Interviewer: We start with a nanobody bound, in a model, to an SseB family protein from Listeria monocytogenes.

The target: MNEQILLKNDDLLNIIKVLKTNYSKQVEEELYRQMQKSKLLLPAIIREENKISIVKIIDEKENEYLPVFTDWTNFQLYLDSTKESQPIVFTFNEYFNILVADLNLSGIVINPYSHNLVLSRENLNYLEKSQVNIQKGNKFL

The starting nanobody: EVQLVESGGGLVQAGESLRLSCAASGSILSTAIAGWYRQPPGKQREGVAAIIPGGLELYAESVKGRFAISKANAKNTVYLQMNSLRPEDTAVYYCKVYYGRRYYWGQGTQVTVSS

Backbone model:
Amino acid sequence: MNEQILLKNDDLLNIIKVLKTNYSKQVEEELYRQMQKSKLLLPAIIREENKISIVKIIDEKENEYLPVFTDWTNFQLYLDSTKESQPIVFTFNEYFNILVADLNLSGIVINPYSHNLVLSRENLNYLEKSQVNIQKGNKFL
Amino acid sequence: EVQLVESGGGLVQAGESLRLSCAASGSILSTAIAGWYRQPPGKQREGVAAIIPGGLELYAESVKGRFAISKANAKNTVYLQMNSLRPEDTAVYYCKVYYGRRYYWGQGTQVTVSS
């Protein structure tokens, strides 16, 4: 059973839906917190074991984005267009590292064939800086 | 603070190879994102290759199959092997490192490919 097929992001999807219908700064901050905990699917073309090509999408202004998917169902909407890419499961830090490595990327698009949520490089930099180190909780013992 | 020093540039003929090196201060490359950028004459700086912790390698489409990035953590050095060079590869090549949430750049090394 592939990890990619079993991937679920119900909490993240609910926040995306709320954000798109009833924007507030509070919901946006909760989106960021959920993204820090979540794994997403990225389309990649595997050339060799450790050498992959990351798939990008381009908007009308020729800005390049990294497409990311919350689940297998949303990734399958994408597959009808390329058929060569395979989903790879990435954490936030892992796909953020792709943005760091490729300065031509303008950001990410979550579920581009359904929810179509665009996050800019500025949004993702804010998210990366706001990560919280949870202190070990046994200080009271 | 990270200091980067590139070397290995020069004048070569089309079809030849060069290997660029980028020596970093400190023992930081095992956890850093490292890469190579280039600025062709009269053009904007563009990404060439990057290597991410865990070994993921990214390449510009124009150099795939010809260029290879690698690193030697023991030497704190990043390499760019450039094979089958073309005149359009002529540029100043810059090493870039992302470490401690900061970007560091080298001063650049000139690569000139004649026909």

How does it sit?

Designer: Numbering each chain sequentially, the binder's Ile33, Tyr37, CDR3 and Trp105 gather around the target's Asn97, Val100, Ala101 and Leu103, a helix and the loop after it. CDR2 touches that helix and the strand from Lys51 to Ile54. The binder's Arg101 forms a salt bridge with the target's Glu128. All structures and outcomes here are computed, and none has been measured.

Interviewer: The binder's Pro53, in CDR2, has no steady target contact. Is predicted binding worse or better with P53Q?

Designer: Better, so this mutant becomes the incumbent. Gln53 hydrogen-bonds to the target's Asn97. The binder's Glu57 gains backbone hydrogen bonds to the target's Asn50 and Ile52, and Leu56 reaches Asn50, although some packing on the target's Ala101 goes. Removing the rigid proline may let CDR2 settle against the strand.

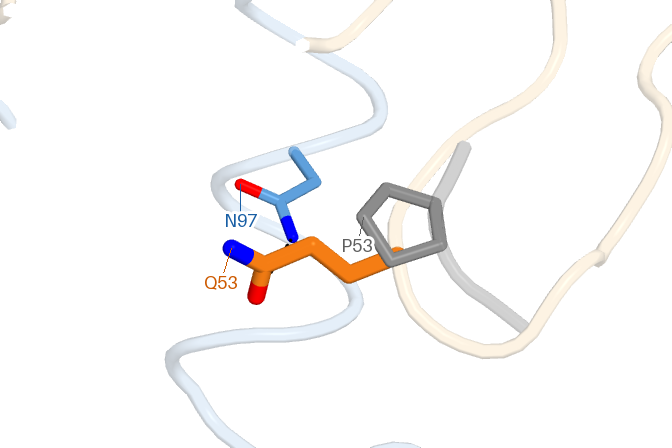
P53Q beside the target's Asn97, with the old side chain gray, the new one orange and target residues blue. The close-ups each come from a single predicted structure, whose polar contacts are dashed; only those that persist from model to model count as bonds in the text.

Interviewer: Leu58, also in CDR2, packs against the target's Ile52 and Ile98. Would you estimate that L58F strengthens, weakens or preserves binding?

Designer: Weakens it greatly, by this estimate. No reliable bound arrangement emerges. The ring may be too bulky for the space between strand and helix.

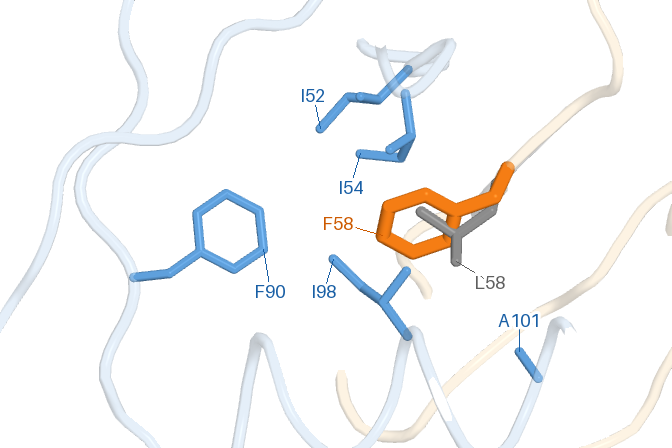
L58F with the target's Ile52, Ile54, Phe90, Ile98 and Ala101.

Interviewer: R101M changes the CDR3 arginine paired with the target's Glu128. Is that mutant predicted to bind less or more avidly than the incumbent?

Designer: Far less avidly, and its placement is uncertain. Methionine is long but uncharged, so losing the salt bridge is the likely cause.

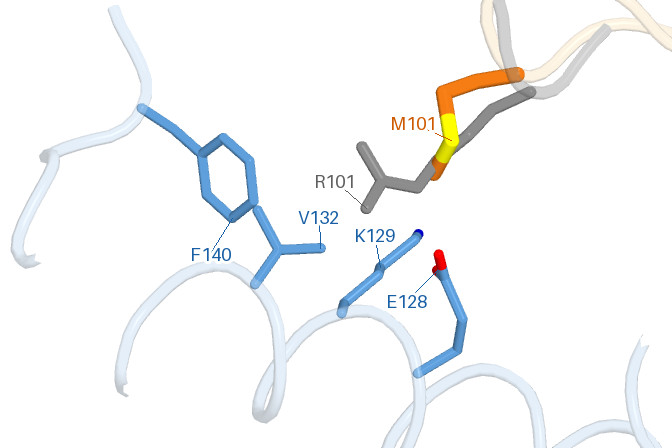
R101M laid onto the incumbent's pose, with the target's Glu128, Lys129, Val132 and Phe140.

Interviewer: Back to the binder's Leu58, against the target's Ile52 and Ile98. Would L58T be expected to outcompete the incumbent?

Designer: No, it would plausibly lose by a wide margin, and again the model cannot place it reliably. Threonine is shorter and more polar, and probably underfills this greasy site.

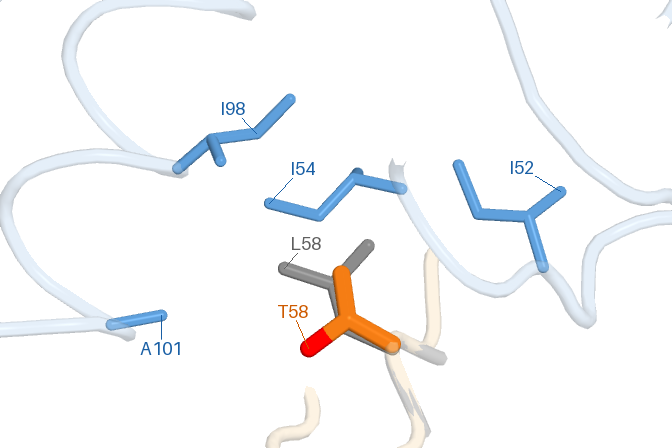
L58T laid onto the incumbent's pose, with the target's Ile52, Ile54, Ile98 and Ala101.

Interviewer: The binder's own Ile52, in CDR2, rests on the target's Asn97. Does I52L improve the modelled fit?

Designer: Yes, predicted binding improves, and I52L joins P53Q in the incumbent. Leucine rests on the same Asn97, so the contacts don't explain the gain. Moving the branch away from the backbone may suit the helix surface.

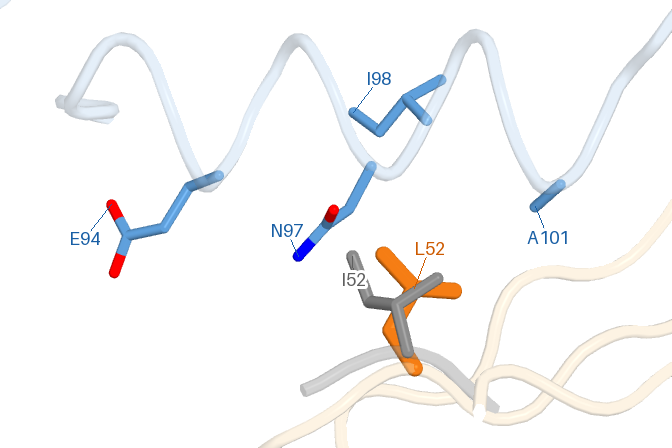
I52L with the target's Glu94, Asn97, Ile98 and Ala101.

Interviewer: Lys96, in CDR3, hydrogen-bonds to the backbone of the target's Val100 and lies against its Leu103. Is predicted binding worse or better with K96M?

Designer: Better, and the mutation is carried forward. Met96 only grazes the target's Val100 and Ala101, while the binder's Tyr103 now hydrogen-bonds to the Val100 backbone. The bond survives, perhaps without the cost of burying a charge beside nonpolar residues.

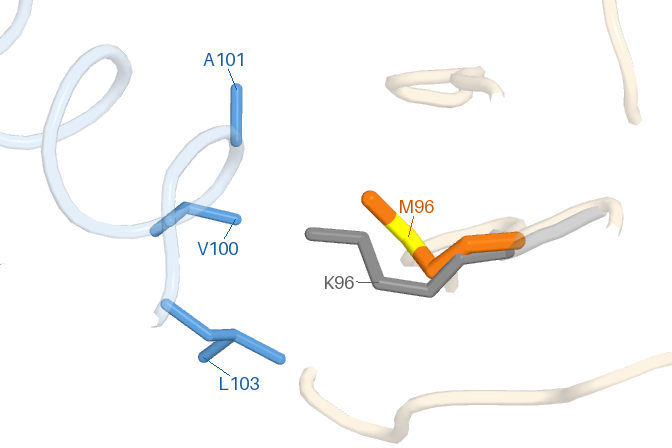
K96M with the target's Val100, Ala101 and Leu103.

Interviewer: Besides making that bond, Tyr103 covers the target's Val100 and Leu103. What is your best estimate for Y103N: stronger, weaker or preserved binding?

Designer: Weaker, by this estimate. Asparagine loses the bond and merely brushes those two residues. It seems too short to do either of tyrosine's jobs.

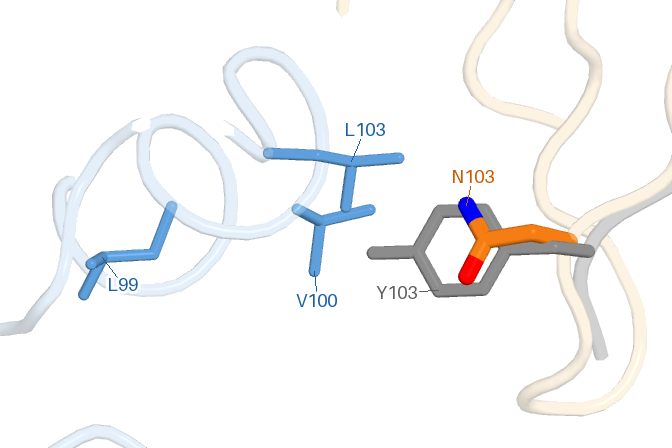
Y103N with the target's Leu99, Val100 and Leu103.

Interviewer: Glu57, in CDR2, pairs its backbone with the target's Asn50 and Ile52 and leans on Lys51. Should E57G bind less or more avidly, in the prediction?

Designer: Less avidly. The backbone bonds remain, but the Lys51 contact disappears. That loss may be responsible, along with glycine's extra flexibility.

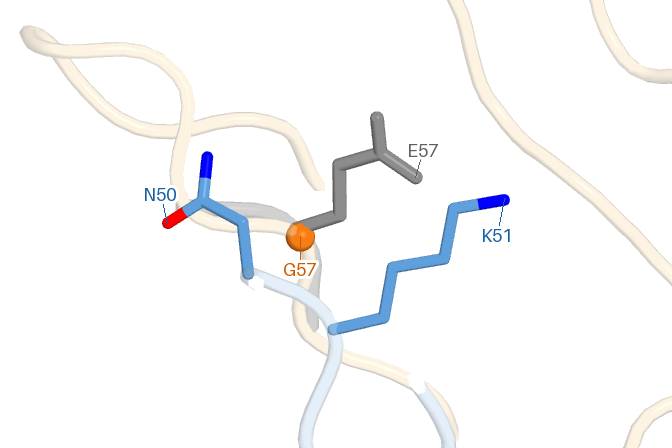
E57G with the target's Asn50 and Lys51.

Interviewer: Again the binder's Tyr103, bonded to the target's Val100 backbone and covering Val100 and Leu103. Would Y103F be expected to outcompete the incumbent?

Designer: No, plausibly it would lose. Phenylalanine still covers both residues but cannot make the hydrogen bond. Since only the hydroxyl is removed, that bond appears to matter.

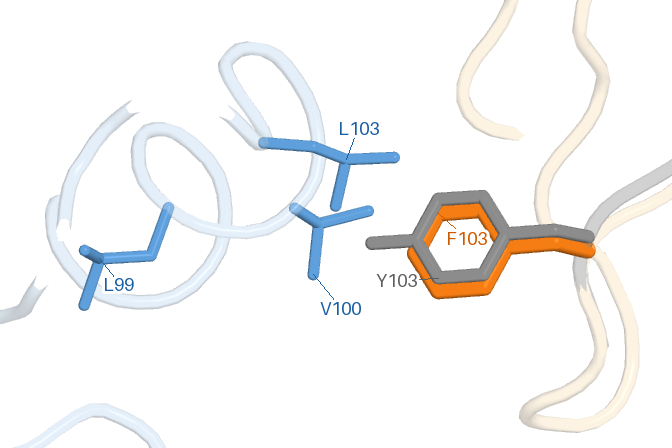
Y103F with the target's Leu99, Val100 and Leu103.

Interviewer: Thr31, in CDR1, makes no lasting contact with the target. Does T31N improve complementarity?

Designer: No, predicted binding is about the same, and the incumbent stays. Asparagine finds no partner either, presumably because the position lies outside the interface.

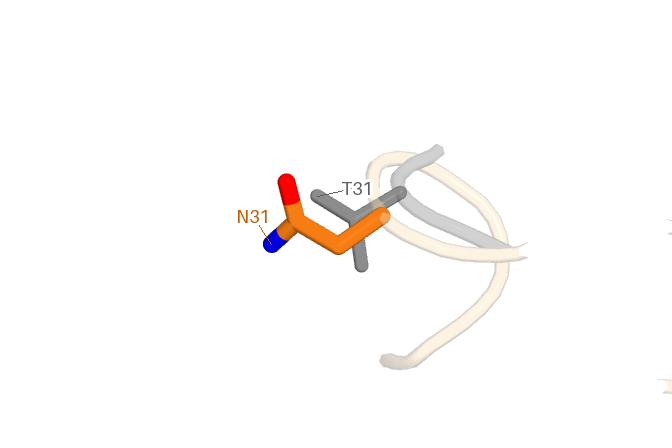
T31N, with no target residue close enough to be drawn.

Interviewer: Leu56, in CDR2, sits against the target's Asn50, Ile52 and Phe90. Is predicted binding worse or better with L56G?

Designer: Much worse. Glycine keeps none of those contacts. The binder's Leu58 picks up the target's Ile54, but Tyr59 loses its contacts with the target's Lys51, Ile52 and Ser53. Leu56 probably anchors this stretch of CDR2 to the strand.

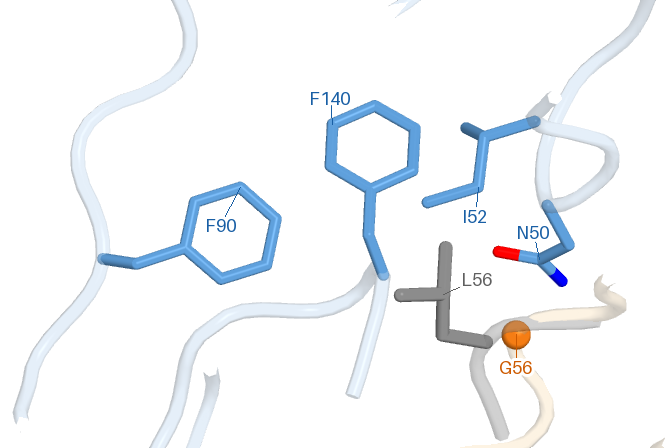
L56G with the target's Asn50, Ile52, Phe90 and Phe140.

Interviewer: In the incumbent, that Tyr59 touches the target's Lys51 and uses its backbone to hydrogen-bond with Ile52 and Ser53. Would you estimate that Y59W strengthens, weakens or preserves binding?

Designer: Roughly preserves it, by this estimate, so tyrosine stays. Tryptophan lies against the target's Arg47 instead of Lys51, and some packing shifts elsewhere. Both backbone bonds persist, which may matter more than the choice of ring.

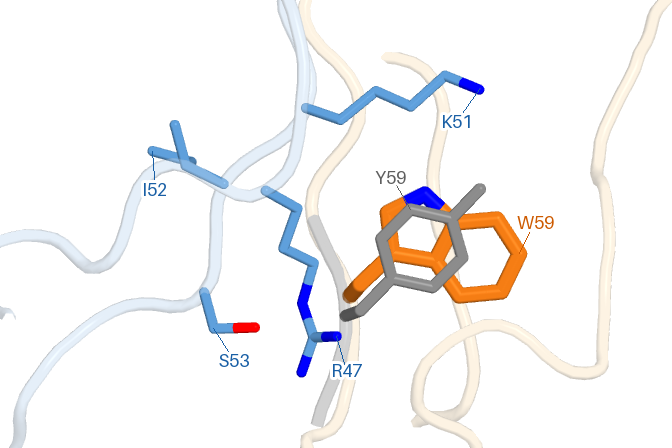
Y59W with the target's Arg47, Lys51, Ile52 and Ser53.

Interviewer: L58Q replaces the binder's leucine between the target's Ile52 and Ile98. Is it predicted to bind less or more avidly than the incumbent?

Designer: Far less avidly. Gln58 hydrogen-bonds to the backbone of the target's Ile54, and the binder's Ala50 and Leu52 gain helix contacts. But leucine's packing goes, as do CDR2 contacts with the target's Asn50 and Lys51. With phenylalanine and threonine also faring badly, the site seems to need both leucine's shape and its nonpolar character.

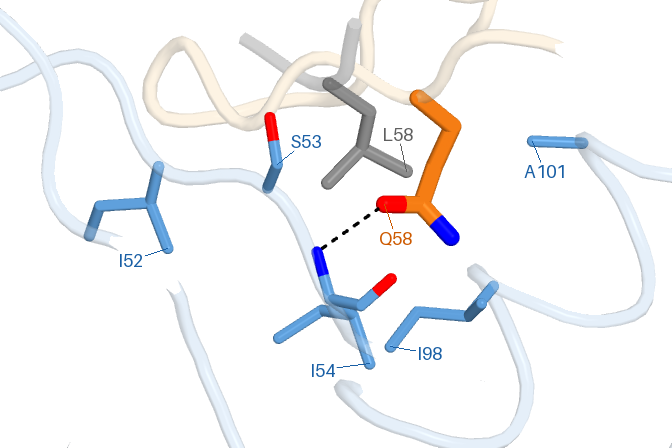
L58Q with the target's Ile52, Ser53, Ile54, Ile98 and Ala101.

Interviewer: The binder's Leu52 rests on the target's Asn97. Would L52N be expected to outcompete the incumbent?

Designer: No, plausibly it would lose. Asparagine holds no steady contact with the target. Although the partner is polar, this position appears to favor nonpolar packing, which both isoleucine and leucine supply.

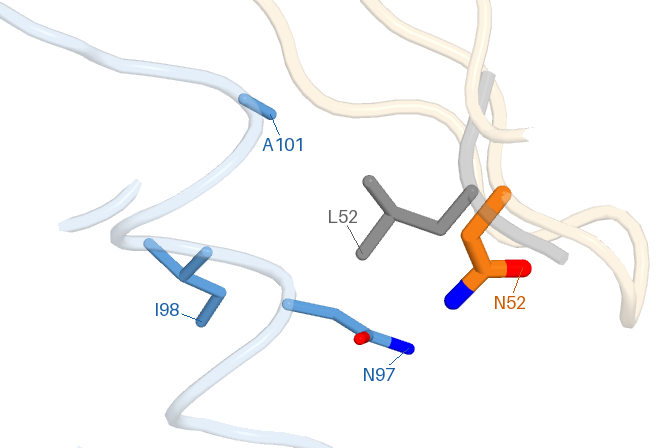
L52N with the target's Asn97, Ile98 and Ala101.

Interviewer: The binder's Glu57 has its backbone bonds to the target's Asn50 and Ile52, and its contact with Lys51. Does E57D improve complementarity?

Designer: No, predicted binding worsens. Aspartate keeps all those contacts, and the binder's Leu58 even gains the target's Ile54, so the contacts don't explain the drop. Aspartate and glycine both favor strand geometry less than glutamate does, which could account for both results.

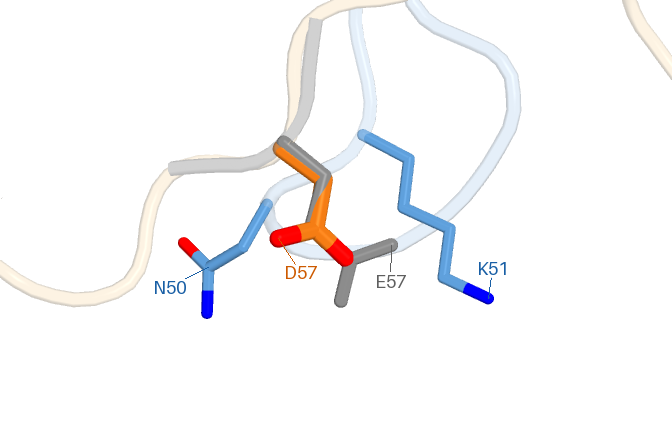
E57D with the target's Asn50 and Lys51.

Interviewer: Which design comes out best overall?

Designer: The one carrying I52L, P53Q and K96M. It is predicted to bind far better than the start, with a confidently modelled interface.

Its sequence: EVQLVESGGGLVQAGESLRLSCAASGSILSTAIAGWYRQPPGKQREGVAAILQGGLELYAESVKGRFAISKANAKNTVYLQMNSLRPEDTAVYYCMVYYGRRYYWGQGTQVTVSS

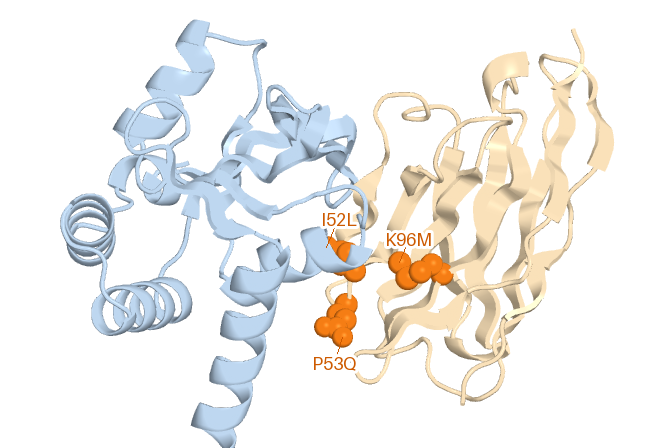
The final complex, with the target pale blue, the binder pale orange and the side chains that differ from the start as orange spheres.

Interviewer: What does this target want from a binder?

Designer: The predictions favor a CDR2 paired along the target's Asn50 to Ser53 through the backbone of binder residues 57 and 59, with glutamate at 57 and either tyrosine or tryptophan at 59. Leucines at 56 and 58 supply the packing around the target's Ile52, Phe90 and Ile98. Near its Asn97, they favor leucine at binder position 52 and glutamine over proline at 53, though the glutamine's hydrogen bond is not a steady feature of the final model.

Around the target's Val100 and Leu103, they favor methionine over lysine at binder position 96, and tyrosine at 103 for both ring and hydroxyl. The binder's Ile33, Tyr37, Tyr98 and Trp105 also cover this region but were never varied. Its Arg101 should stay opposite the target's Glu128.

The largest predicted losses come from replacing the binder's Leu58, stripping away Leu56's side chain or removing Arg101's charge. Also avoid asparagine at binder position 52, glycine or aspartate at 57, and asparagine or phenylalanine at 103.